# Antibody design against an Oscillospiraceae sporulation protein

The target was a sporulation protein from Oscillospiraceae, possibly a single domain of it.

Target sequence: MKEKQKETKRRSPFLSSLNAPCIELSGNRELLIEGSKGVLEYSTDSVRINTGGMIVNVSGRELNLRCISDSALIIDGFIMSLSFTV

Its site spanned the strands and adjoining loops at Ser36–Asp45 and Glu62–Leu73. The binder was an antibody Fv.

Starting design: VH: QVQLQQPGAELVKPGASVKLSCKASGYTFTRSNIHWVKQRPGRGLEWIGRIDPKRGDTKYNEKFKSKATLTVDKPSSTAYMQLSSLTSEDSAVYYCARYMFYGFILENYWGQGTTLTVSS VL: QAVVTQESALTTSPGETVTLTCRSSTGAVADGYFVNWVQEKPDHLFTGLIGGMNNRIPGVPARFSGSLIGDKAALTITGAQTEDEAIYFCALLKGLVLVFGGGTKLTVL

Modelled complex:
């Protein structure tokens, strides 16, 4: 997981060839999104992220948003639902 | 256009309470948090707290927990901050501010501030 | 809670490039924070300049730019103008909590 960034597992070759975002959920407390294009909504109970081809919708409580790069975001908190709008 | 309207001035006596208003217009009031900020000359800006108008959820700077109470009135799209047990240390300009994202741009809109004078 | 430190005052001249910095006591400002810059002009007029991922807010003159320099955030004014004389605050947003720096008084002479 995060601690092993040097040799992280590669994304599927199919997803890489489509430039699709990579989404990693750790328990119900942390969501990593690679390939983000922008923040559509950020509140304590809702975070919505544009990834180009789809919107990642996160609902929960005490949600926190932080950037780890210009295309990678972390959402942490109590994640209650995760859905996608295409 | 987004606007946050605040009264220009309030004059109150020590020991009293005051309720400062921040009327929002030009956007959906419940879609973003309202932050409150204190400014005294030479002391910079101090964050007091914020309120989520949708559920009334609040977060306070510990320094202000016993001083400030944040509320909203959804029908009037107005945020309020009540300051209690006023002293001369509470004399300051108080701002409400709205922070929101458009894409990766974090925009912020500020009220013009209310100048509070606590004087006997 | 983080303490955010800025230069107290800087002086520049019209046409010069000046850089204001913003440091967090807890480490790199990009580590978990959204950095934003706000301009205060007389009579308590606050205008957002830079927000999010060092993005210029629409309507802000192109001479203002945000960046990261090591562990610090920077606001650069390329070709300063006399109307840029103001107080500039750095603010860090994390978990919908704001922490303000002490502000930098910029004099343009």
């Amino acid at each position: 997981m995060k601690e092993k960034q040097k040799e992280t597992k590669r994304r599927s070759p199919f997803l890489s060839s489509l430039n699709a975002p990579c989404i990693e959920l750790s328990g119900n407390r942390e969501l990593l999104i690679e390939g983000s294009k922008g923040v559509l909504e950020y509140s304590t109970d809702s975070v919505r992220i544009n990834t180009g081809g789809m919107i990642v919708n996160v609902s929960g409580r005490e949600l926190n948003l932080r950037c780890i790069s210009d295309s990678a975001l972390i959402i942490d908190g109590f994640i209650m639902s995760l859905s996608f709008t295409v | 256009q987004v606007q946050l309207q605040q009264p220009g001035a309030e004059l109150v006596k020590p020991g009293a309470s005051v309720k400062l208003s921040c009327k929002a217009s030009g956007y959906t009031f419940t879609r973003s948090n309202i932050h409150w900020v204190k400014q005294r000359p030479g002391r910079g800006l101090e964050w007091i707290g914020r309120i989520d108008p949708k559920r009334g959820d609040t977060k306070y700077n510990e320094k202000f927990k016993s001083k400030a109470t944040l509320t909203v009135d959804k029908p009037s799209s107005t945020a309020y901050m009540q300051l209690s047990s006023l002293t001369s240390e509470d004399s300051a300009v108080y701002y409400c501010a709205r922070y929101m994202f458009y894409g990766f741009i974090l925009e912020n809109y500020w009220g013009q501030g209310t100048t509070l004078t606590v004087s006997s | 809670q983080a303490v955010v430190t800025q230069e107290s005052a800087l002086t520049t001249s019209p046409g010069e490039t000046v850089t204001l910095t913003c440091r967090s006591s807890t480490g790199a400002v990009a580590d978990g924070y959204f950095v934003n810059w706000v301009q205060e002009k007389p009579d308590h007029l606050f205008t957002g300049l830079i927000g999010g991922m060092n993005n210029r807010i629409p309507g802000v003159p192109a001479r203002f730019s945000g960046s990261l320099i090591g562990d610090k955030a920077a606001l650069t004014i390329t070709g300063a103008q006399t109307e840029d004389e103001a107080i500039y605050f750095c603010a860090l947003l994390k978990g919908l909590v704001l922490v303000f720096g002490g502000g930098t008084k910029l004099t343009v002479l």

Heavy and light chain residues are prefixed H: and L: and numbered sequentially along each chain; unprefixed residue numbers belong to the target. All structures and effects on binding came from computational prediction and should be read as plausible estimates, not measurements.

## 1. CDR-H3 and CDR-L3

Mutating H:Phe104 to Thr together with L:Leu96 to Arg gave a poorer predicted binder than the starting design. The phenylalanine had rested against Ser36, Lys37 and Leu73, and the leucine against Tyr42 and Ser43. The variant could not be placed reliably. Losing nonpolar surface may have hurt, but neither mutation could be blamed individually.

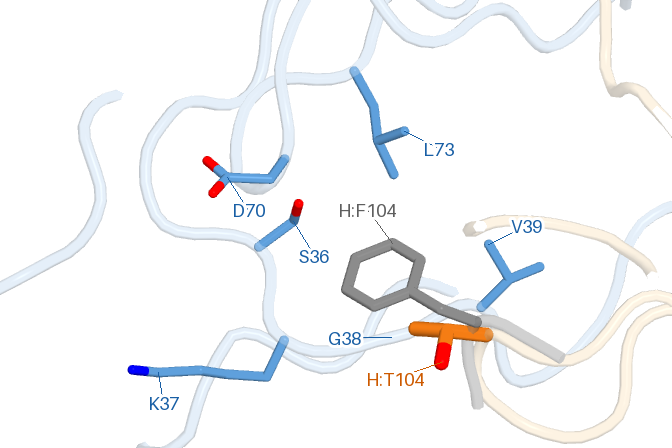
H:Phe104 (gray) to Thr (orange), overlaid on the earlier pose near target residues (blue) including Ser36, Lys37 and Leu73. Only one of the repeated predictions is pictured each time, with dashes for its possible hydrogen bonds; a bond that most other predictions lack is treated as absent in the text.

## 2. CDR-H3

H:Phe101 to Tyr was predicted to diminish binding. The original ring lay against Val39, whereas the variant had no dependable pose. The added hydroxyl may have been hard to accommodate beside a nonpolar surface.

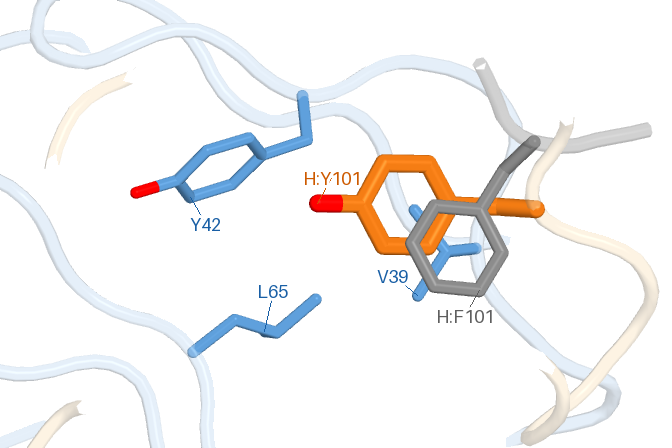
H:Phe101 to Tyr, with Val39, Tyr42 and Leu65.

## 3. CDR-L1

L:Phe34 to Gln produced a far better predicted binder, which became the current lead. The ring had covered Leu65, Arg66 and Cys67; glutamine instead hydrogen-bonded to the Cys67 backbone. H:Phe101 gained contact with Leu65 and Cys67, and the L:Gly32 backbone bonded to Asn64, although H:Phe104 left Leu73. A slender amide probably suited the strand's polar backbone and let neighboring residues settle closer.

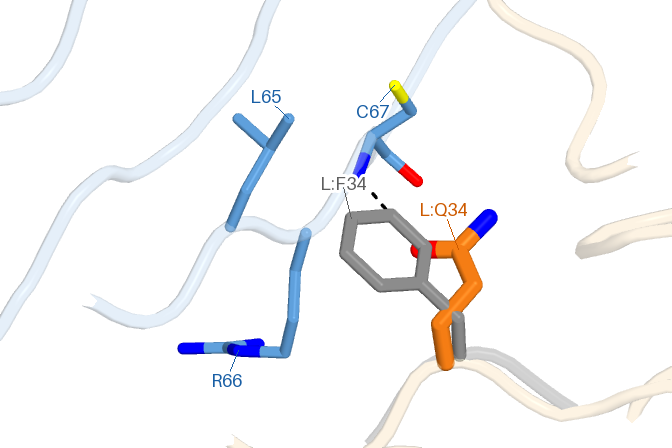
L:Phe34 to Gln beside Leu65, Arg66 and Cys67, with the old binder overlaid on the new pose.

## 4. CDR-H3

With H:Phe104 to Met, the design was expected to be a stronger binder, and the mutation was carried forward. Methionine kept the ring's contacts with Ser36, Gly38, Cys67, Asp70 and Ser71, gave up Lys37, and reached Ala72 and Leu73. L:Gln34 also met Arg66. A flexible, nonpolar chain plausibly followed this surface better than a rigid ring.

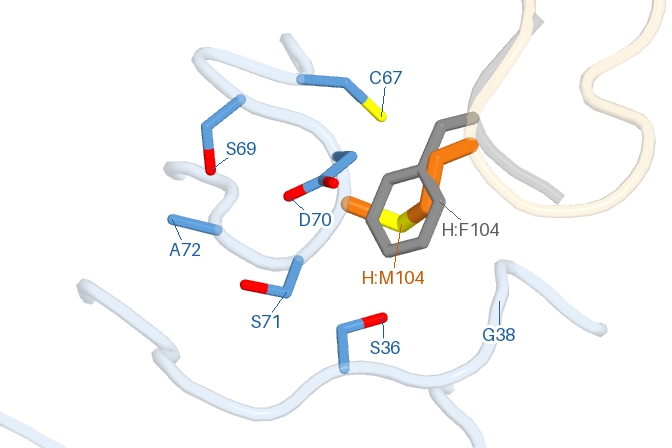
H:Phe104 to Met among Ser36, Gly38, Cys67 and Ser69–Ala72.

## 5. CDR-H3

H:Met104 to Asp was predicted to diminish binding sharply. Methionine's broad contact, which included Cys67, Ala72 and Leu73, gave way to an uncertain pose. Aspartate probably offered too little nonpolar surface while bringing a negative charge near Asp70.

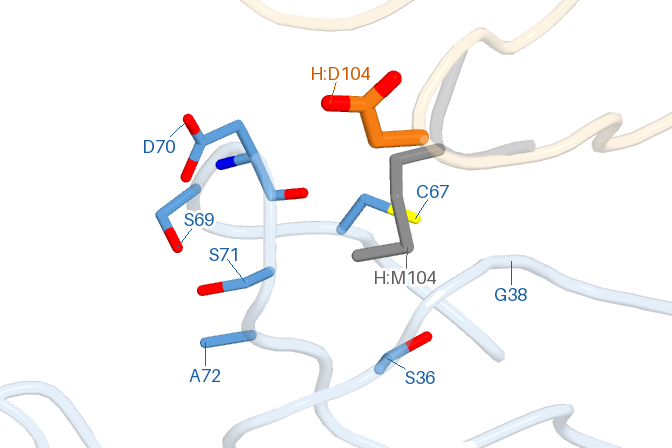
H:Met104 to Asp, overlaid on the earlier pose near Ser36, Gly38, Cys67 and Asp70.

## 6. CDR-L1

Reverting L:Gln34 to Phe made a much poorer predicted binder. The ring again covered Leu65–Cys67 but could not hydrogen-bond to the Cys67 backbone. H:Phe101 lost Cys67, H:Met104 lost Ala72, and H:Arg31 lost its bond to the Leu40 backbone. A new bond from the L:Gly95 backbone to Tyr42 evidently did not compensate.

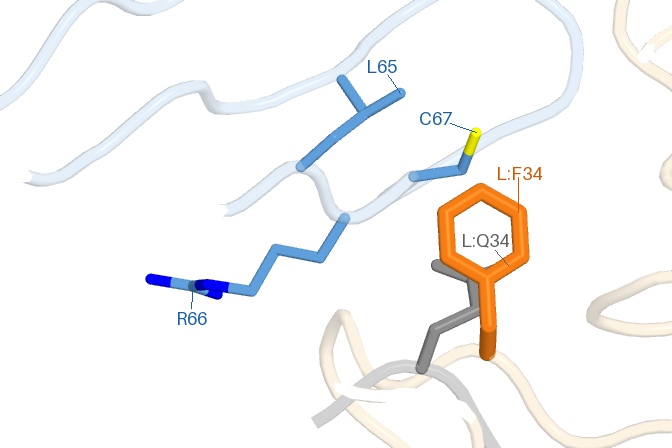
L:Gln34 to Phe beside Leu65, Arg66 and Cys67.

## 7. CDR-H2 and CDR-H3

Combining H:Arg55 to His with H:Phe101 to Met was expected to yield a far weaker binder. The arginine had formed a salt bridge with Asp45, and the phenylalanine had nestled against Val39, Tyr42, Leu65 and Cys67. No trustworthy pose emerged. Losing the positive charge, the ring or both could have been responsible.

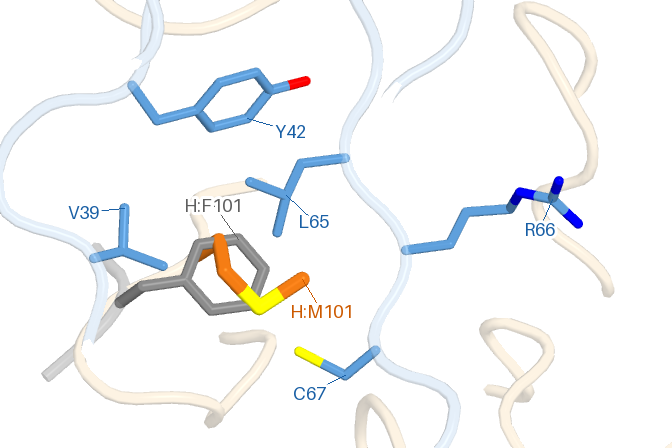
H:Phe101 to Met, with Val39, Tyr42 and Leu65–Cys67.

## 8. CDR-H3

H:Phe101 to Leu, made alone, was predicted to diminish binding greatly. The model could no longer position the binder with confidence. Leucine is also hydrophobic, so the patch formed by Val39, Tyr42, Leu65 and Cys67 seemed to need the ring's size and flat shape too.

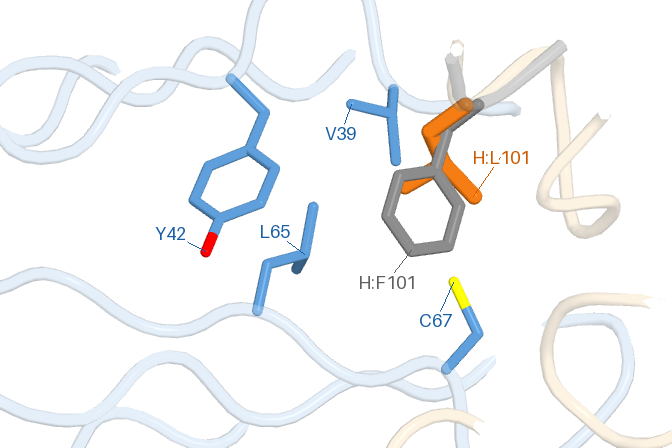
H:Phe101 to Leu, overlaid on the earlier pose near Val39, Tyr42, Leu65 and Cys67.

## 9. CDR-L1

L:Tyr33 to Phe left predicted binding about the same, and the current lead stayed. Both rings only grazed Arg66, suggesting that the hydroxyl contributed little.

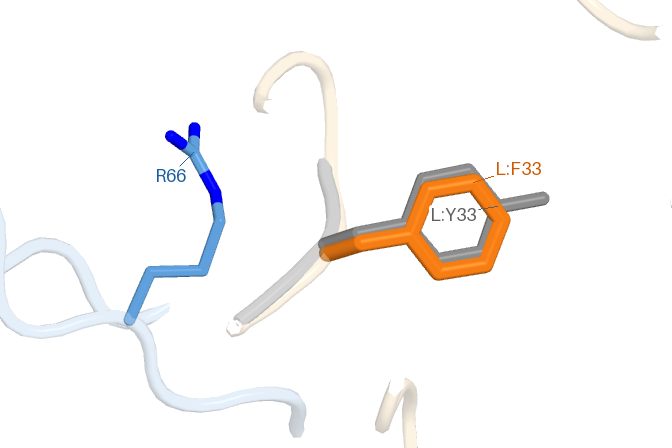
L:Tyr33 to Phe near Arg66.

## 10. CDR-L2 and CDR-L3

Together, L:Met53 to Phe and L:Gly95 to Thr were predicted to boost binding, and both entered the current lead. Methionine had touched only Ile68, while phenylalanine extended across Cys67–Ser69. Threonine preserved glycine's backbone hydrogen bond to Asn64 and also leaned against that residue, and L:Gln34 added packing against Cys67. Fuller contact at either position could have helped; this variant did not separate them.

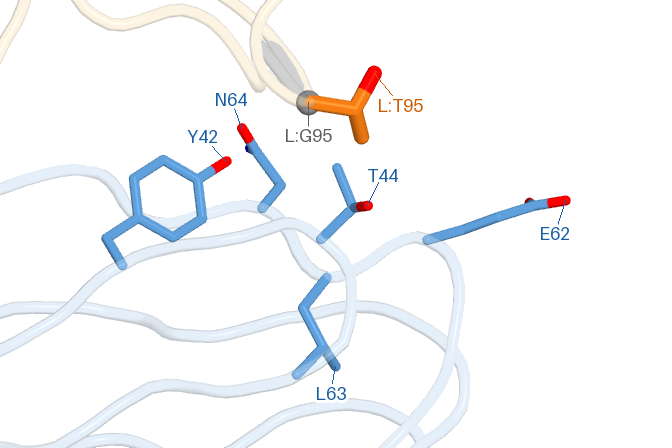
L:Gly95 to Thr, with Tyr42, Thr44 and Glu62–Asn64.

## 11. CDR-L2

L:Phe53 to Val made no appreciable difference to predicted binding and was not kept. Valine failed to maintain the ring's contact with Cys67–Ser69, and L:Gln34 stopped packing against Arg66 and Cys67. These contacts appeared dispensable, hinting that L:Thr95 mattered more in the preceding pair.

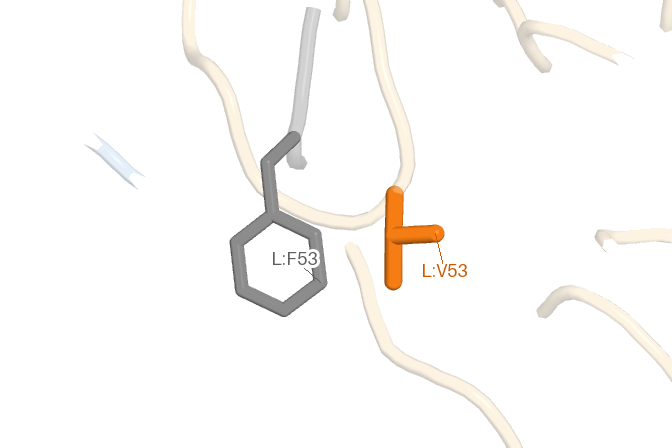
L:Phe53 to Val, with the old binder overlaid on the new pose and no target residue near enough to draw.

## 12. CDR-H1

After H:Arg31 to Lys, the design was expected to bind about as well as the current lead, which was retained. Arginine had hydrogen-bonded to the Leu40 backbone, whereas lysine found no lasting partner. That bond was apparently worth little.

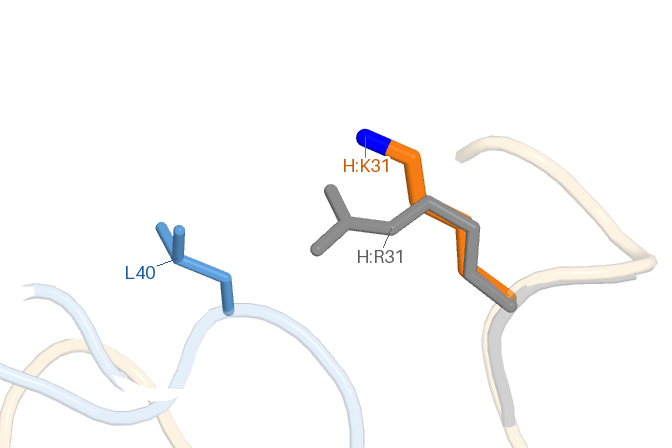
H:Arg31 to Lys near Leu40.

## 13. CDR-L2

L:Phe53 to Ile gave a comparable predicted binder and was not adopted. Like valine, isoleucine made no consistent target contact, and L:Gln34 lost its packing against Cys67. The ring again seemed optional.

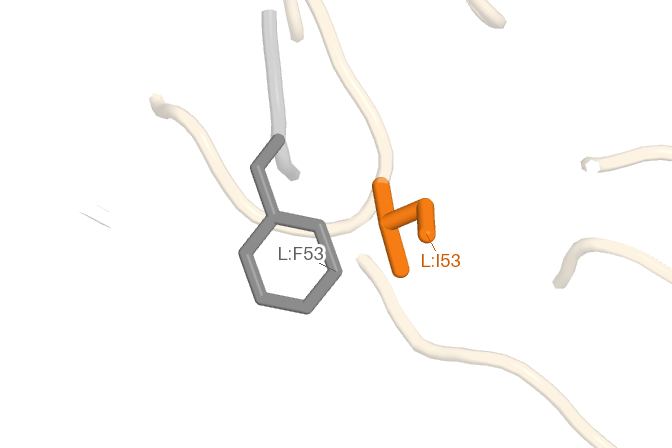
L:Phe53 to Ile, with the old binder overlaid on the new pose and no target residue within drawing range.

## 14. CDR-L2

Predicted binding was essentially unchanged by L:Phe53 to Tyr, so phenylalanine stayed. Tyrosine covered the same Cys67–Ser69 stretch, and its hydroxyl gained no hydrogen bond to the target.

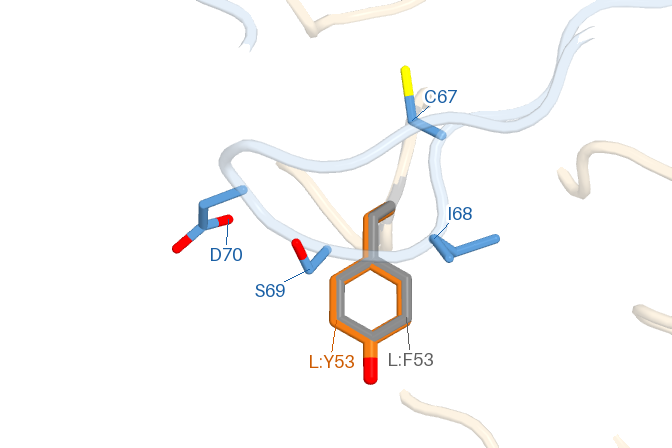
L:Phe53 to Tyr beside Cys67–Asp70.

## 15. CDR-H3

H:Gly103 to Asp was roughly neutral for predicted binding and was not carried forward. The backbone-to-backbone hydrogen bond with Val39 survived, although L:Phe53 slipped off Cys67. Because that bond used no side-chain atoms, it presumably tolerated the swap.

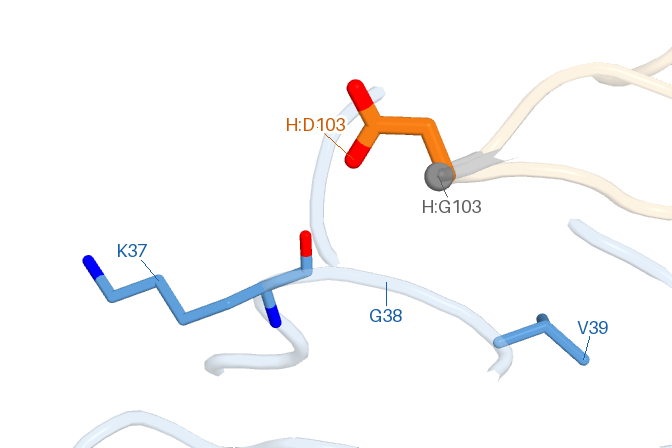
H:Gly103 to Asp beside Lys37, Gly38 and Val39.

## 16. CDR-L1

L:Ala30 to Val yielded neither a better nor a poorer predicted binder, leaving the current lead in place. Both residues bonded to Arg66 through their own backbone, and the larger side chain added no contact.

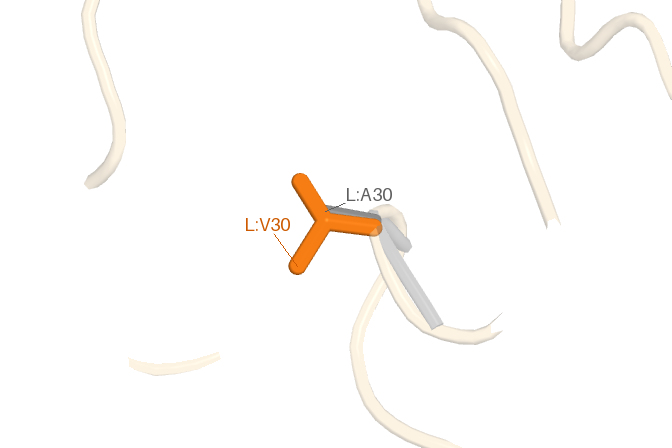
L:Ala30 to Val, with no target residue close enough to show.

## 17. CDR-L1

The variant carrying L:Gln34 to Trp was expected to be a much weaker binder. Tryptophan spread over Leu65–Cys67 and hydrogen-bonded to the backbone of Leu65 instead of Cys67. Both H:Phe101 and H:Met104 lost Cys67, and relief of a like-charge approach between H:Asp57 and Asp45 did not offset the changes. As with phenylalanine, a bulky ring here seemed to disturb heavy-chain packing.

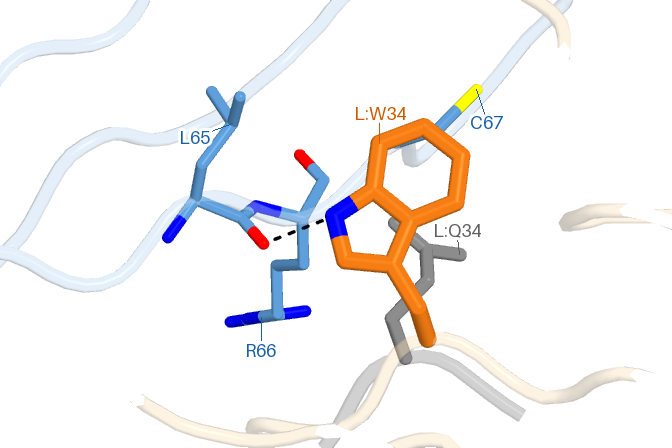
L:Gln34 to Trp beside Leu65, Arg66 and Cys67.

## 18. CDR-H3

H:Phe101 to Val resulted in a poorer predicted binder. Valine still touched Val39 and Leu65 but missed Tyr42 and Cys67, while L:Gln34 shifted its hydrogen bond and packing from Cys67 to Leu65. The smaller side chain probably underfilled the patch. The contacts did not explain why the setback was milder than with leucine, which was tested in an earlier lead.

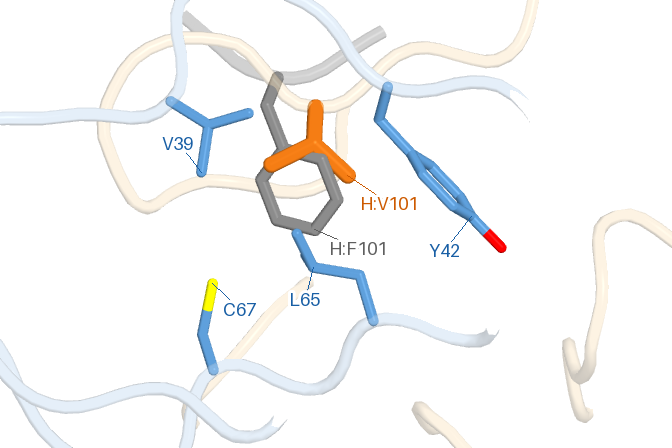
H:Phe101 to Val, with Val39, Tyr42, Leu65 and Cys67.

## The final design

Variant 10 was the best overall, carrying L:Phe34 to Gln, H:Phe104 to Met, L:Met53 to Phe and L:Gly95 to Thr. It was a far better predicted binder than the starting design, with a confidently modelled interface.

Final design: VH: QVQLQQPGAELVKPGASVKLSCKASGYTFTRSNIHWVKQRPGRGLEWIGRIDPKRGDTKYNEKFKSKATLTVDKPSSTAYMQLSSLTSEDSAVYYCARYMFYGMILENYWGQGTTLTVSS VL: QAVVTQESALTTSPGETVTLTCRSSTGAVADGYQVNWVQEKPDHLFTGLIGGFNNRIPGVPARFSGSLIGDKAALTITGAQTEDEAIYFCALLKTLVLVFGGGTKLTVL

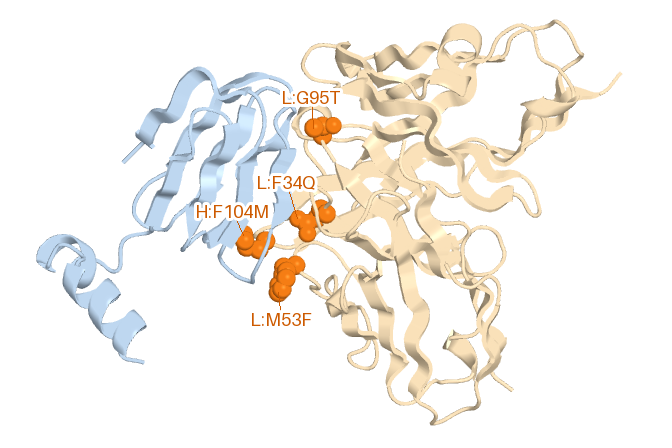
The final complex, with the target pale blue, the binder pale orange and the side chains that differ from the start as orange spheres.

## What this target wants from a binder

The predictions favored an interface centered on Cys67 and carried by H:101, H:104 and L:34. They preferred phenylalanine at H:101 against Val39, Tyr42, Leu65 and Cys67, and flexible, nonpolar methionine at H:104, reaching Ala72 and Leu73. At L:34 they favored a slender hydrogen-bonding side chain, glutamine, meeting the Cys67 backbone.

L:Thr95 against Asn64 and the H:Arg55 salt bridge with Asp45 looked worth keeping, although neither was tested alone. L:53 accepted aromatic and branched side chains alike, and H:31, H:103, L:30 and L:33 tolerated the mutations tried without gain.

The predictions argued against aromatic bulk at L:34, a negative charge at H:104, and either a smaller aliphatic side chain or an added hydroxyl at H:101.